# A minibinder against a Streptomyces DUF6415 protein

The binder in this study covered a largely helical surface of a DUF6415 family natural product biosynthesis protein from Streptomyces. That surface included a loop near the target's N-terminus, a helix bearing alanines and aromatic residues, and a neighboring helix with charged side chains. All structures and outcomes here were computed, not measured, and real binding may differ.

Target sequence: MNGTSLETQGLPLAPVTVRAAAAWFIAQPTLPRHGTVKGFEADFRKVLDALIPRAEELAAALPTDDVTAKVALAGVRKARQRLDEPEAAGLHGEVERVKQIARSVIAMCNHYDSLSGVRTCLLCDKPIEDSDAWEHYQQAGLTGGPAQPGRVHVACARTVRRP

Starting binder, 86 residues: SDDDEILIEKLVFLLNMIQRMIPMNRGKDDKDVEKFARRMLRDFLKGNKKLEKKLMKVVKKFIKKGSGFESNRTLRKILKKAVKDN

Modelled complex:
């Protein structure tokens, strides 16, 4: 569970908070003033500067052929590419450039969660916290979902099985 | 105390982001920024309702002031007092 400020050492804010702010920025329909765009860019750069090394450290602890690690490292490469993009000639271009950086913030938050072992219950779509009782679950045909292995809260599994 | 300093640094970052959102919301309902800020603070402070209430008073002052920005020094002073009192 990412949610407390003190449990996200080295990050400016918890991933859930940073992701929400980046999504908010992307969704805004109006063009902000140049100084506001540069302020958000600085914020997003600070986030990526902290997240990228953390993601690389977590990926390095996994096998070289691990799919989650490969996907996360591809995200790191994209984020660095976007951080290296030159300033655009005008405000519209700068807003779009910073929106791409914000998209990398969201992506890197998602990769960090995946590398950190954050898992979502297949039945309720809420996070499975370290203290939660969970079990392996394979949902095939009984609820109309695809046959995929995953995790569910024990309480959620009991609800499905009760009738 | 070291945990308090970490918290203050993160709150400065959060409050600066909130301050930047205010001018982007020009011509919209100020309640949209206030609601978003409250959600961010609530998630960050994890049930410390007294501190959340104090910091929402600060956010409401930012909204009333408009495009003016408080310096990091001022934010740290406000936050040190609010955190110490809780």
């Amino acid at each position: 569970m990412n949610g407390t400020s003190l449990e996200t050492q080295g990050l400016p804010l918890a991933p859930v908070t940073v992701r929400a702010a980046a999504a908010w920025f992307i969704a805004q329909p109006t063009l902000p003033r140049h100084g506001t765009v540069k302020g958000f860019e600085a914020d997003f750069r600070k986030v990526l500067d902290a997240l990228i090394p953390r993601a690389e450290e977590l990926a390095a602890a996994l096998p070289t052929d691990d799919v989650t690690a490969k996907v996360a490292l591809a995200g790191v490469r994209k984020a660095r590419q976007r951080l290296d993009e030159p300033e655009a000639a005008g405000l519209h271009g700068e807003v779009e450039r910073v929106k791409q950086i914000a998209r990398s913030v969201i992506a890197m938050c998602n990769h960090y969660d995946s590398l950190s072992g954050v898992r979502t219950c297949l039945l309720c779509d809420k996070p499975i916290e370290d203290s939660d009782a969970w079990e392996h679950y394979q949902q095939a045909g009984l609820t109309g979902g695809p046959a995929q292995p995953g995790r569910v809260h024990v309480a959620c599994a009991r609800t499905v099985r009760r009738p | 105390s070291d945990d308090d300093e970490i918290l203050i640094e993160k709150l400065v970052f959060l409050l600066n982001m909130i301050q930047r959102m205010i001018p982007m919301n020009r011509g919209k309902d100020d309640k949209d920024v206030e609601k978003f800020a409250r959600r961010m603070l609530r998630d960050f402070l994890k049930g410390n309702k007294k501190l959340e209430k104090k910091l929402m008073k600060v956010v409401k002052k930012f909204i009333k002031k408009g495009s003016g920005f408080e310096s990091n020094r001022t934010l740290r002073k406000i936050l040190k007092k609010a955190v110490k009192d809780n």

The binder met this surface mainly through its first two helices. Every mutation was made in the binder, and each mutant was compared with the reference, the best design up to that point.

## 1. Phe13 and Met21

Changing phenylalanine 13 to asparagine and methionine 21 to tryptophan was predicted to make binding fall sharply. In the first helix, Phe13 had lain against target Pro12, Leu13, Asp43, Lys46 and Val47, and Met21 against target Ala21 and Trp24. The mutant could not be placed reliably, so its contacts were unknown. Lost aromatic packing, crowding by tryptophan, or both could have been responsible.

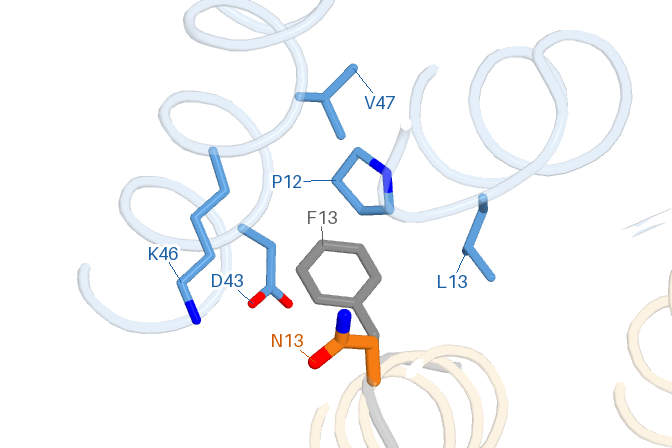
Phenylalanine 13 to asparagine, overlaid on the reference pose near target Pro12, Leu13, Asp43, Lys46 and Val47, with the old side chain gray, the new one orange and target residues blue. In every panel, a dashed line is a polar contact in that particular model; the text goes by what most predictions agree on, which may be fewer bonds.

## 2. Lys10 and Asp43

Mutating lysine 10 to glutamine and aspartate 43 to leucine probably improved binding, according to the prediction. Lys10, in the first helix, had hydrogen-bonded to the backbone of target Ser5 and Thr8; glutamine bonded to that of Thr8 and Leu11. In the second helix, binder Asp43 had lacked a stable partner, whereas leucine grazed target Val16, Thr17 and Ala20, a plausible home for a nonpolar group. Neither mutation could be credited alone, and both entered the reference.

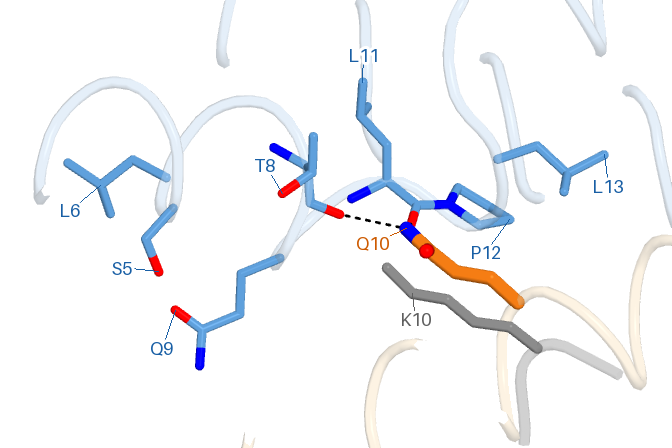
Lysine 10 to glutamine, beside target Ser5, Thr8, Leu11 and Pro12.

## 3. Phe13 and Met21

The mutant with phenylalanine 13 to asparagine and methionine 21 to valine was modelled as binding far less tightly than the reference. Asn13 hydrogen-bonded to the target's Pro12 backbone and touched Leu13, but no longer reached Asp43, Lys46 or Val47. Val21 kept target Trp24 and Phe40 but lost Ala21. Both mutants carrying Asn13 fared badly, which suggested a need for the ring, although position 21 changed each time too.

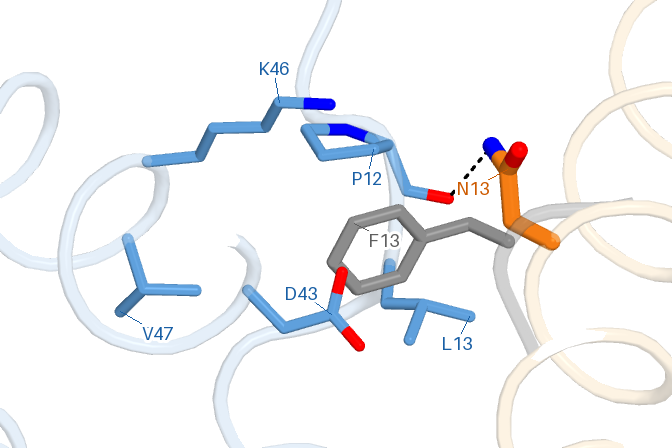
Phenylalanine 13 to asparagine, among target Pro12, Leu13, Asp43, Lys46 and Val47.

## 4. Phe36 and Leu43

For predicted binding, phenylalanine 36 to glutamate with leucine 43 to aspartate was harmful. Binder Phe36, in the second helix, had covered target Ala20, Ala21 and Trp24, whereas glutamate retained only Trp24. Aspartate merely brushed target Val16 and Thr17. Both mutations put charge beside largely nonpolar surface, probably shedding water with little in return.

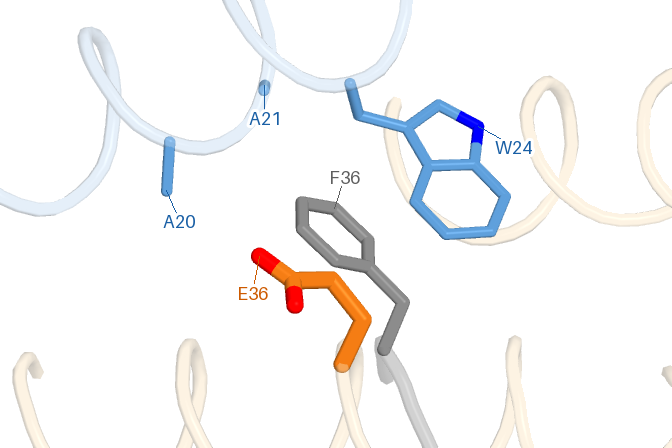
Phenylalanine 36 to glutamate, facing target Ala20, Ala21 and Trp24.

## 5. Met40

What methionine 40 to valine did was reduce predicted binding. From the second helix, methionine had reached target Ala21; the shorter, branched valine met Thr17 instead. Binder Gln10 also lost its hydrogen bond to target Leu11. Methionine's length and flexibility seemed to suit this gap better.

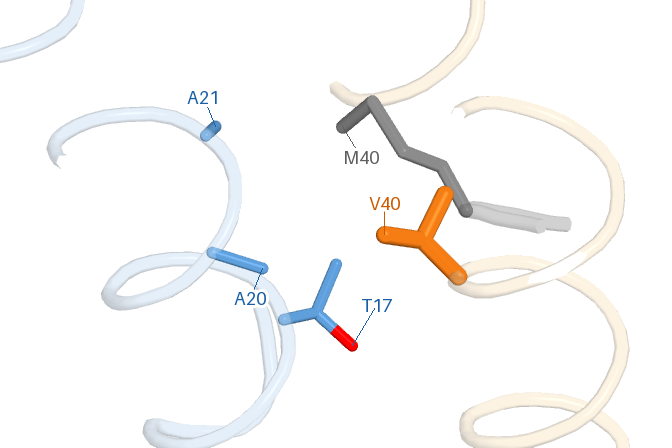
Methionine 40 to valine, near target Thr17, Ala20 and Ala21.

## 6. Pro23 and Lys46

With proline 23 to glutamate and lysine 46 to proline, predicted binding went up greatly. Pro23, late in the first helix, had only skimmed target Thr36, while glutamate formed a salt bridge with target Arg33. The binder's loop position 46 had no lasting target contact before or after. Charge pairing, a more regular helix or a stiffer loop could each have helped. Both mutations were carried forward.

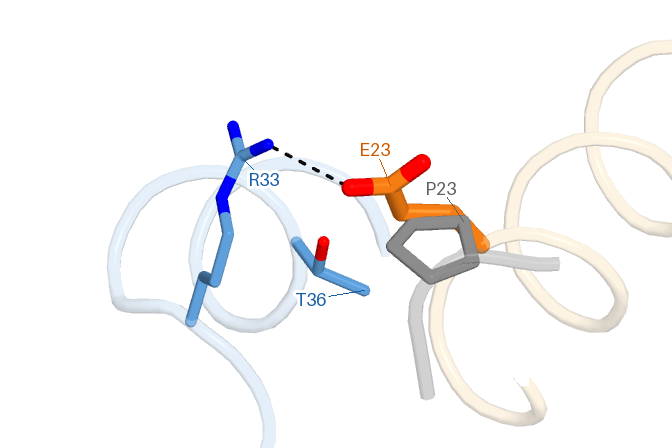
Proline 23 to glutamate, near target Arg33 and Thr36.

## 7. Leu14

Mutating leucine 14 to asparagine severely compromised predicted binding. This first-helix leucine had rested against target Leu13. Asparagine traded that contact for a hydrogen bond to target Thr17, and binder Phe44 also lost hold of Leu13. Uncovering the target's leucine may have cost more than the new bond repaid, and asparagine is also a poor helix former.

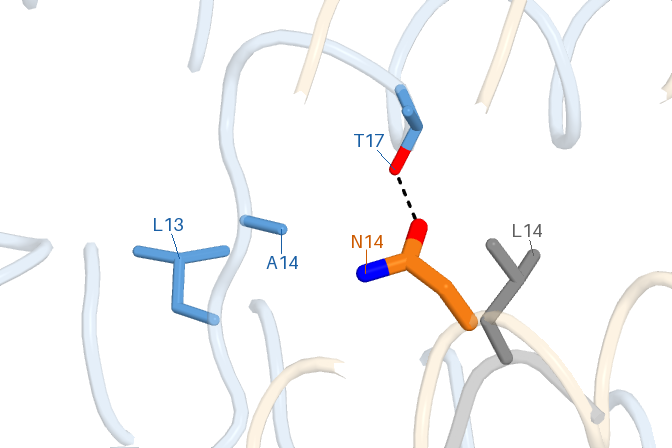
Leucine 14 to asparagine, beside target Leu13, Ala14 and Thr17.

## 8. Phe44

The phenylalanine 44 to glutamine mutant was expected to bind more tightly than the reference. The second-helix ring had contacted target Leu13, Ala14 and Thr17. Glutamine still lay against Leu13 and Thr17, and added hydrogen bonds to Thr17 and the Ala14 backbone. Its amide apparently satisfied polar groups that a ring could only cover. This mutant became the reference.

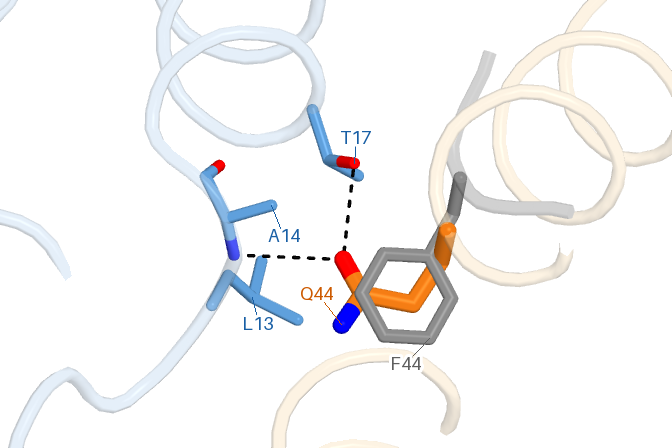
Phenylalanine 44 to glutamine, beside target Leu13, Ala14 and Thr17.

## 9. Leu43 and Gln44

For modelled binding, leucine 43 to aspartate with glutamine 44 to phenylalanine was very harmful. Aspartate gave up leucine's contacts with target Val16 and Thr17 for a salt bridge to target Lys126. Phenylalanine touched only target Leu13, without glutamine's hydrogen bonds. Restoring these starting residues loosened the second helix's fit, and the salt bridge evidently did not compensate.

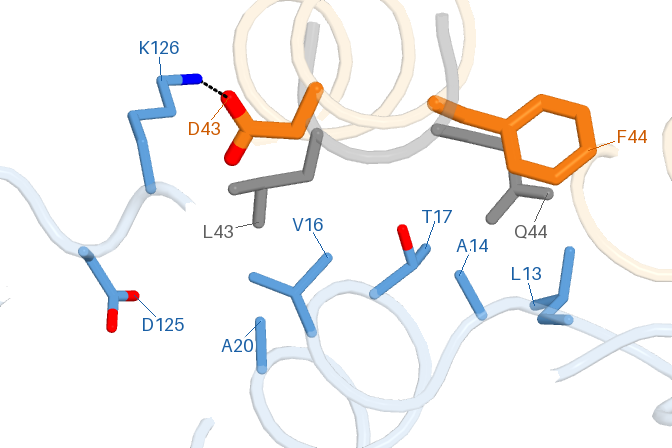
Leucine 43 to aspartate and glutamine 44 to phenylalanine, with target Leu13, Ala14, Val16, Thr17 and Lys126.

## 10. Met24 and Gln44

Together, methionine 24 to serine and glutamine 44 to histidine reduced predicted binding. Met24, at the end of the first helix, had nestled among target Trp24, Phe25, Gln28 and Pro32; little serine made only glancing contacts in that area. Histidine retained target Leu13 but not glutamine's hydrogen bonds. Either loss could have explained the decline.

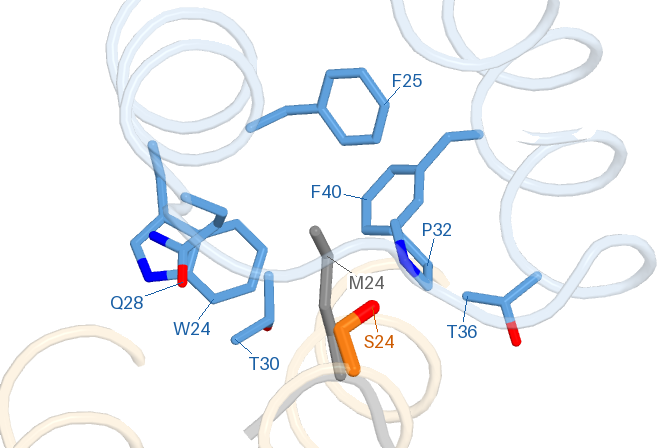
Methionine 24 to serine, near target Trp24, Phe25, Gln28 and Pro32.

## 11. Leu14

When leucine 14 to glutamine was applied, predicted binding stayed about flat. Glutamine lost contact with target Thr17 but kept Leu13, which the shorter asparagine had abandoned. Covering Leu13 therefore seemed more important than being strictly nonpolar, though asparagine had been tested in an earlier reference. The reference kept leucine.

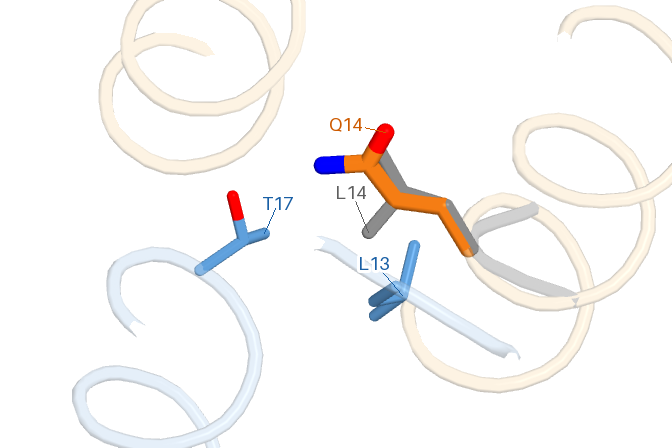
Leucine 14 to glutamine, beside target Leu13 and Thr17.

## 12. Met24

Changing methionine 24 to tyrosine left predicted binding essentially untouched. Tyrosine kept methionine's partners, added target Thr30 and Thr36, and hydrogen-bonded to the Thr30 backbone, while binder Gln44 slipped off target Leu13. The site had room for a ring, but the extra contacts brought no clear gain, so methionine stayed.

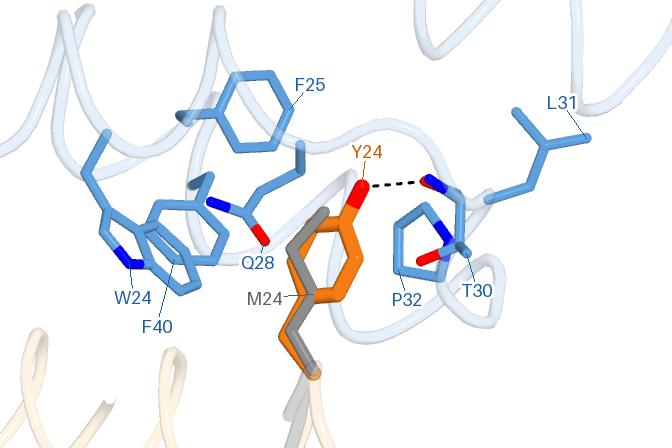
Methionine 24 to tyrosine, among target Trp24, Phe25, Gln28, Thr30 and Pro32.

## 13. Ile6

The isoleucine 6 to glutamate mutant was modelled as binding about as tightly as the reference. Isoleucine, early in the first helix, had touched target Gln9. Glutamate also reached target Thr4 and hydrogen-bonded to the Gly10 backbone. At this edge, the bond may simply have replaced one with water. The mutation was not kept.

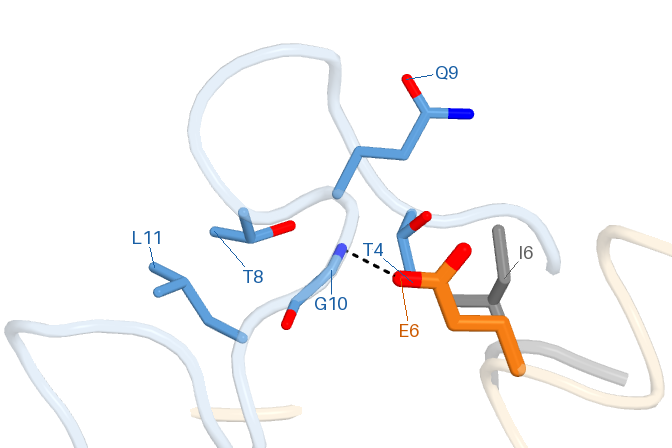
Isoleucine 6 to glutamate, near target Thr4, Gln9 and Gly10.

## 14. Ile6 and Arg20

For predicted binding, isoleucine 6 to valine with arginine 20 to leucine was largely inconsequential. Valine no longer reached target Gln9. In the first helix, leucine sacrificed arginine's salt bridge to target Asp43, but kept target Gly39 and Phe40 and added Thr36. Nonpolar contact may have offset the lost charge pair. Neither mutation was retained.

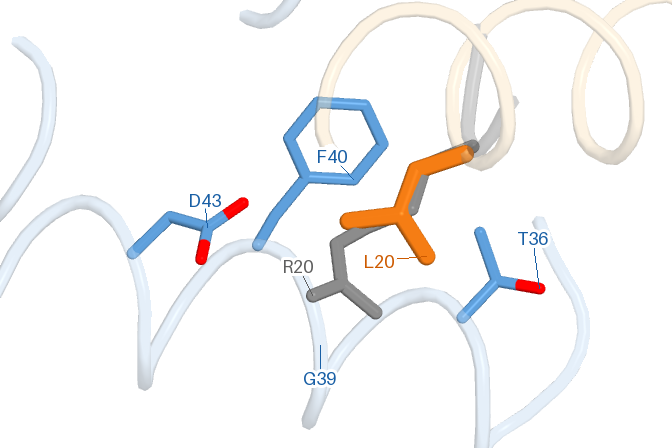
Arginine 20 to leucine, facing target Thr36, Gly39, Phe40 and Asp43.

## 15. Gln10 and Leu14

Combining glutamine 10 to leucine with leucine 14 to glutamine cut predicted binding drastically. Leu10 still touched target Pro12 but could not hydrogen-bond to the Leu11 backbone. Gln14 left target Leu13 and bonded to Thr17, the binder shifted, and its Phe13 also lost Leu13. Since Gln14 alone had been tolerated, the evidence pointed to Leu10 or to the combination.

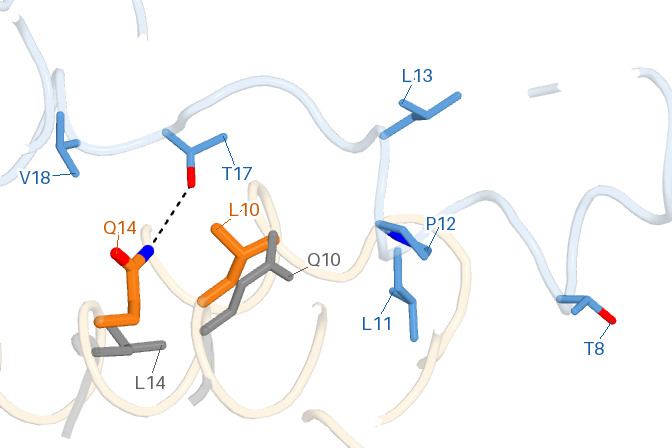
Glutamine 10 to leucine and leucine 14 to glutamine, near target Leu11, Pro12, Leu13 and Thr17.

## 16. Met17 and Met21

With methionine 17 to valine and methionine 21 to phenylalanine, predicted binding went down. In the middle of the first helix, valine kept target Asp43 but lost Ala21 and Phe40. Phe21 retained target Trp24 and Phe40 and exchanged Ala21 for Phe25. Both positions thus let go of target Ala21, suggesting that the flexible methionines fitted this surface better.

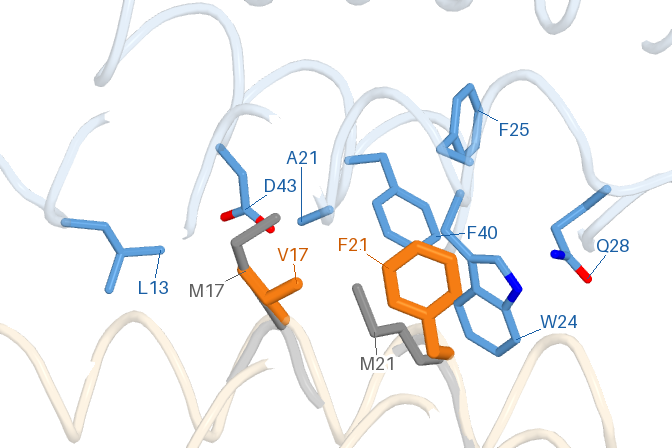
Methionine 17 to valine and methionine 21 to phenylalanine, with target Ala21, Trp24, Phe25, Phe40 and Asp43.

## 17. Met24

Mutating methionine 24 to leucine had little effect on predicted binding, and the reference stood. Leucine, similar in size and character, preserved the contacts with target Trp24, Phe25, Gln28 and Pro32. Binder Glu23 lost its salt bridge to target Arg33 without evident cost, a caution against crediting that bridge alone for the gain in mutant 6.

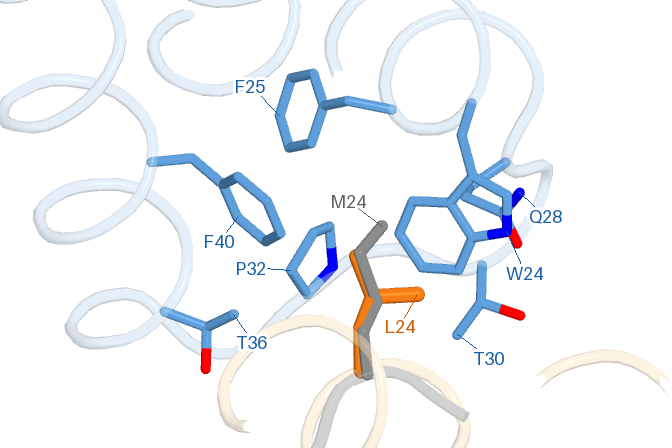
Methionine 24 to leucine, among target Trp24, Phe25, Gln28 and Pro32.

## What the target wanted

The best design was mutant 8, which carried Gln10, Glu23, Leu43, Gln44 and Pro46. It had a confidently modelled interface and was predicted to bind far better than the starting binder.

Final binder: SDDDEILIEQLVFLLNMIQRMIEMNRGKDDKDVEKFARRMLRLQLPGNKKLEKKLMKVVKKFIKKGSGFESNRTLRKILKKAVKDN

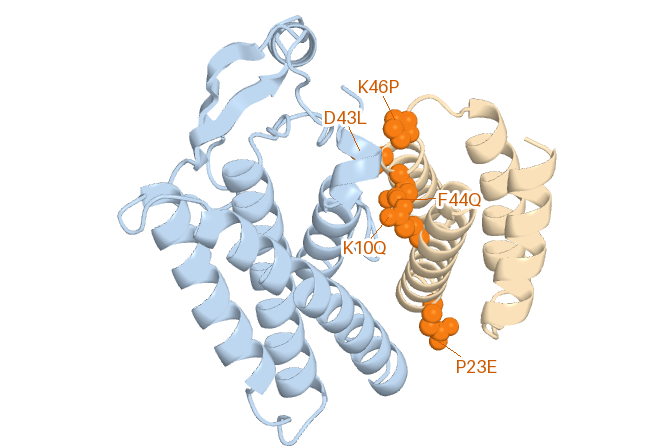
The final complex, with the target pale blue, the binder pale orange and side chains that differ from the start as orange spheres.

The predictions favored a nonpolar core: binder Phe13 between the target's Leu13 and Val47, and binder Met17, Met21, Phe36, Met40 and Leu43 over the target's Val16, Thr17, Ala20, Ala21, Trp24 and Phe40. Of these, only Met40 was tested alone. Binder position 14 needed a side chain able to cover target Leu13, and position 24 accepted methionine, leucine or tyrosine.

Polar residues were favored where they met the target's loop backbone: binder Gln44 at Ala14 and nearby Thr17 and, less certainly, Gln10 at Leu11. Glu23 and Pro46 helped as a pair, while positions 6 and 20 tolerated the changes tried. The predictions argued against shortening core side chains, placing acids at binder positions 36 and 43, or giving up close nonpolar contact for an isolated hydrogen bond or salt bridge.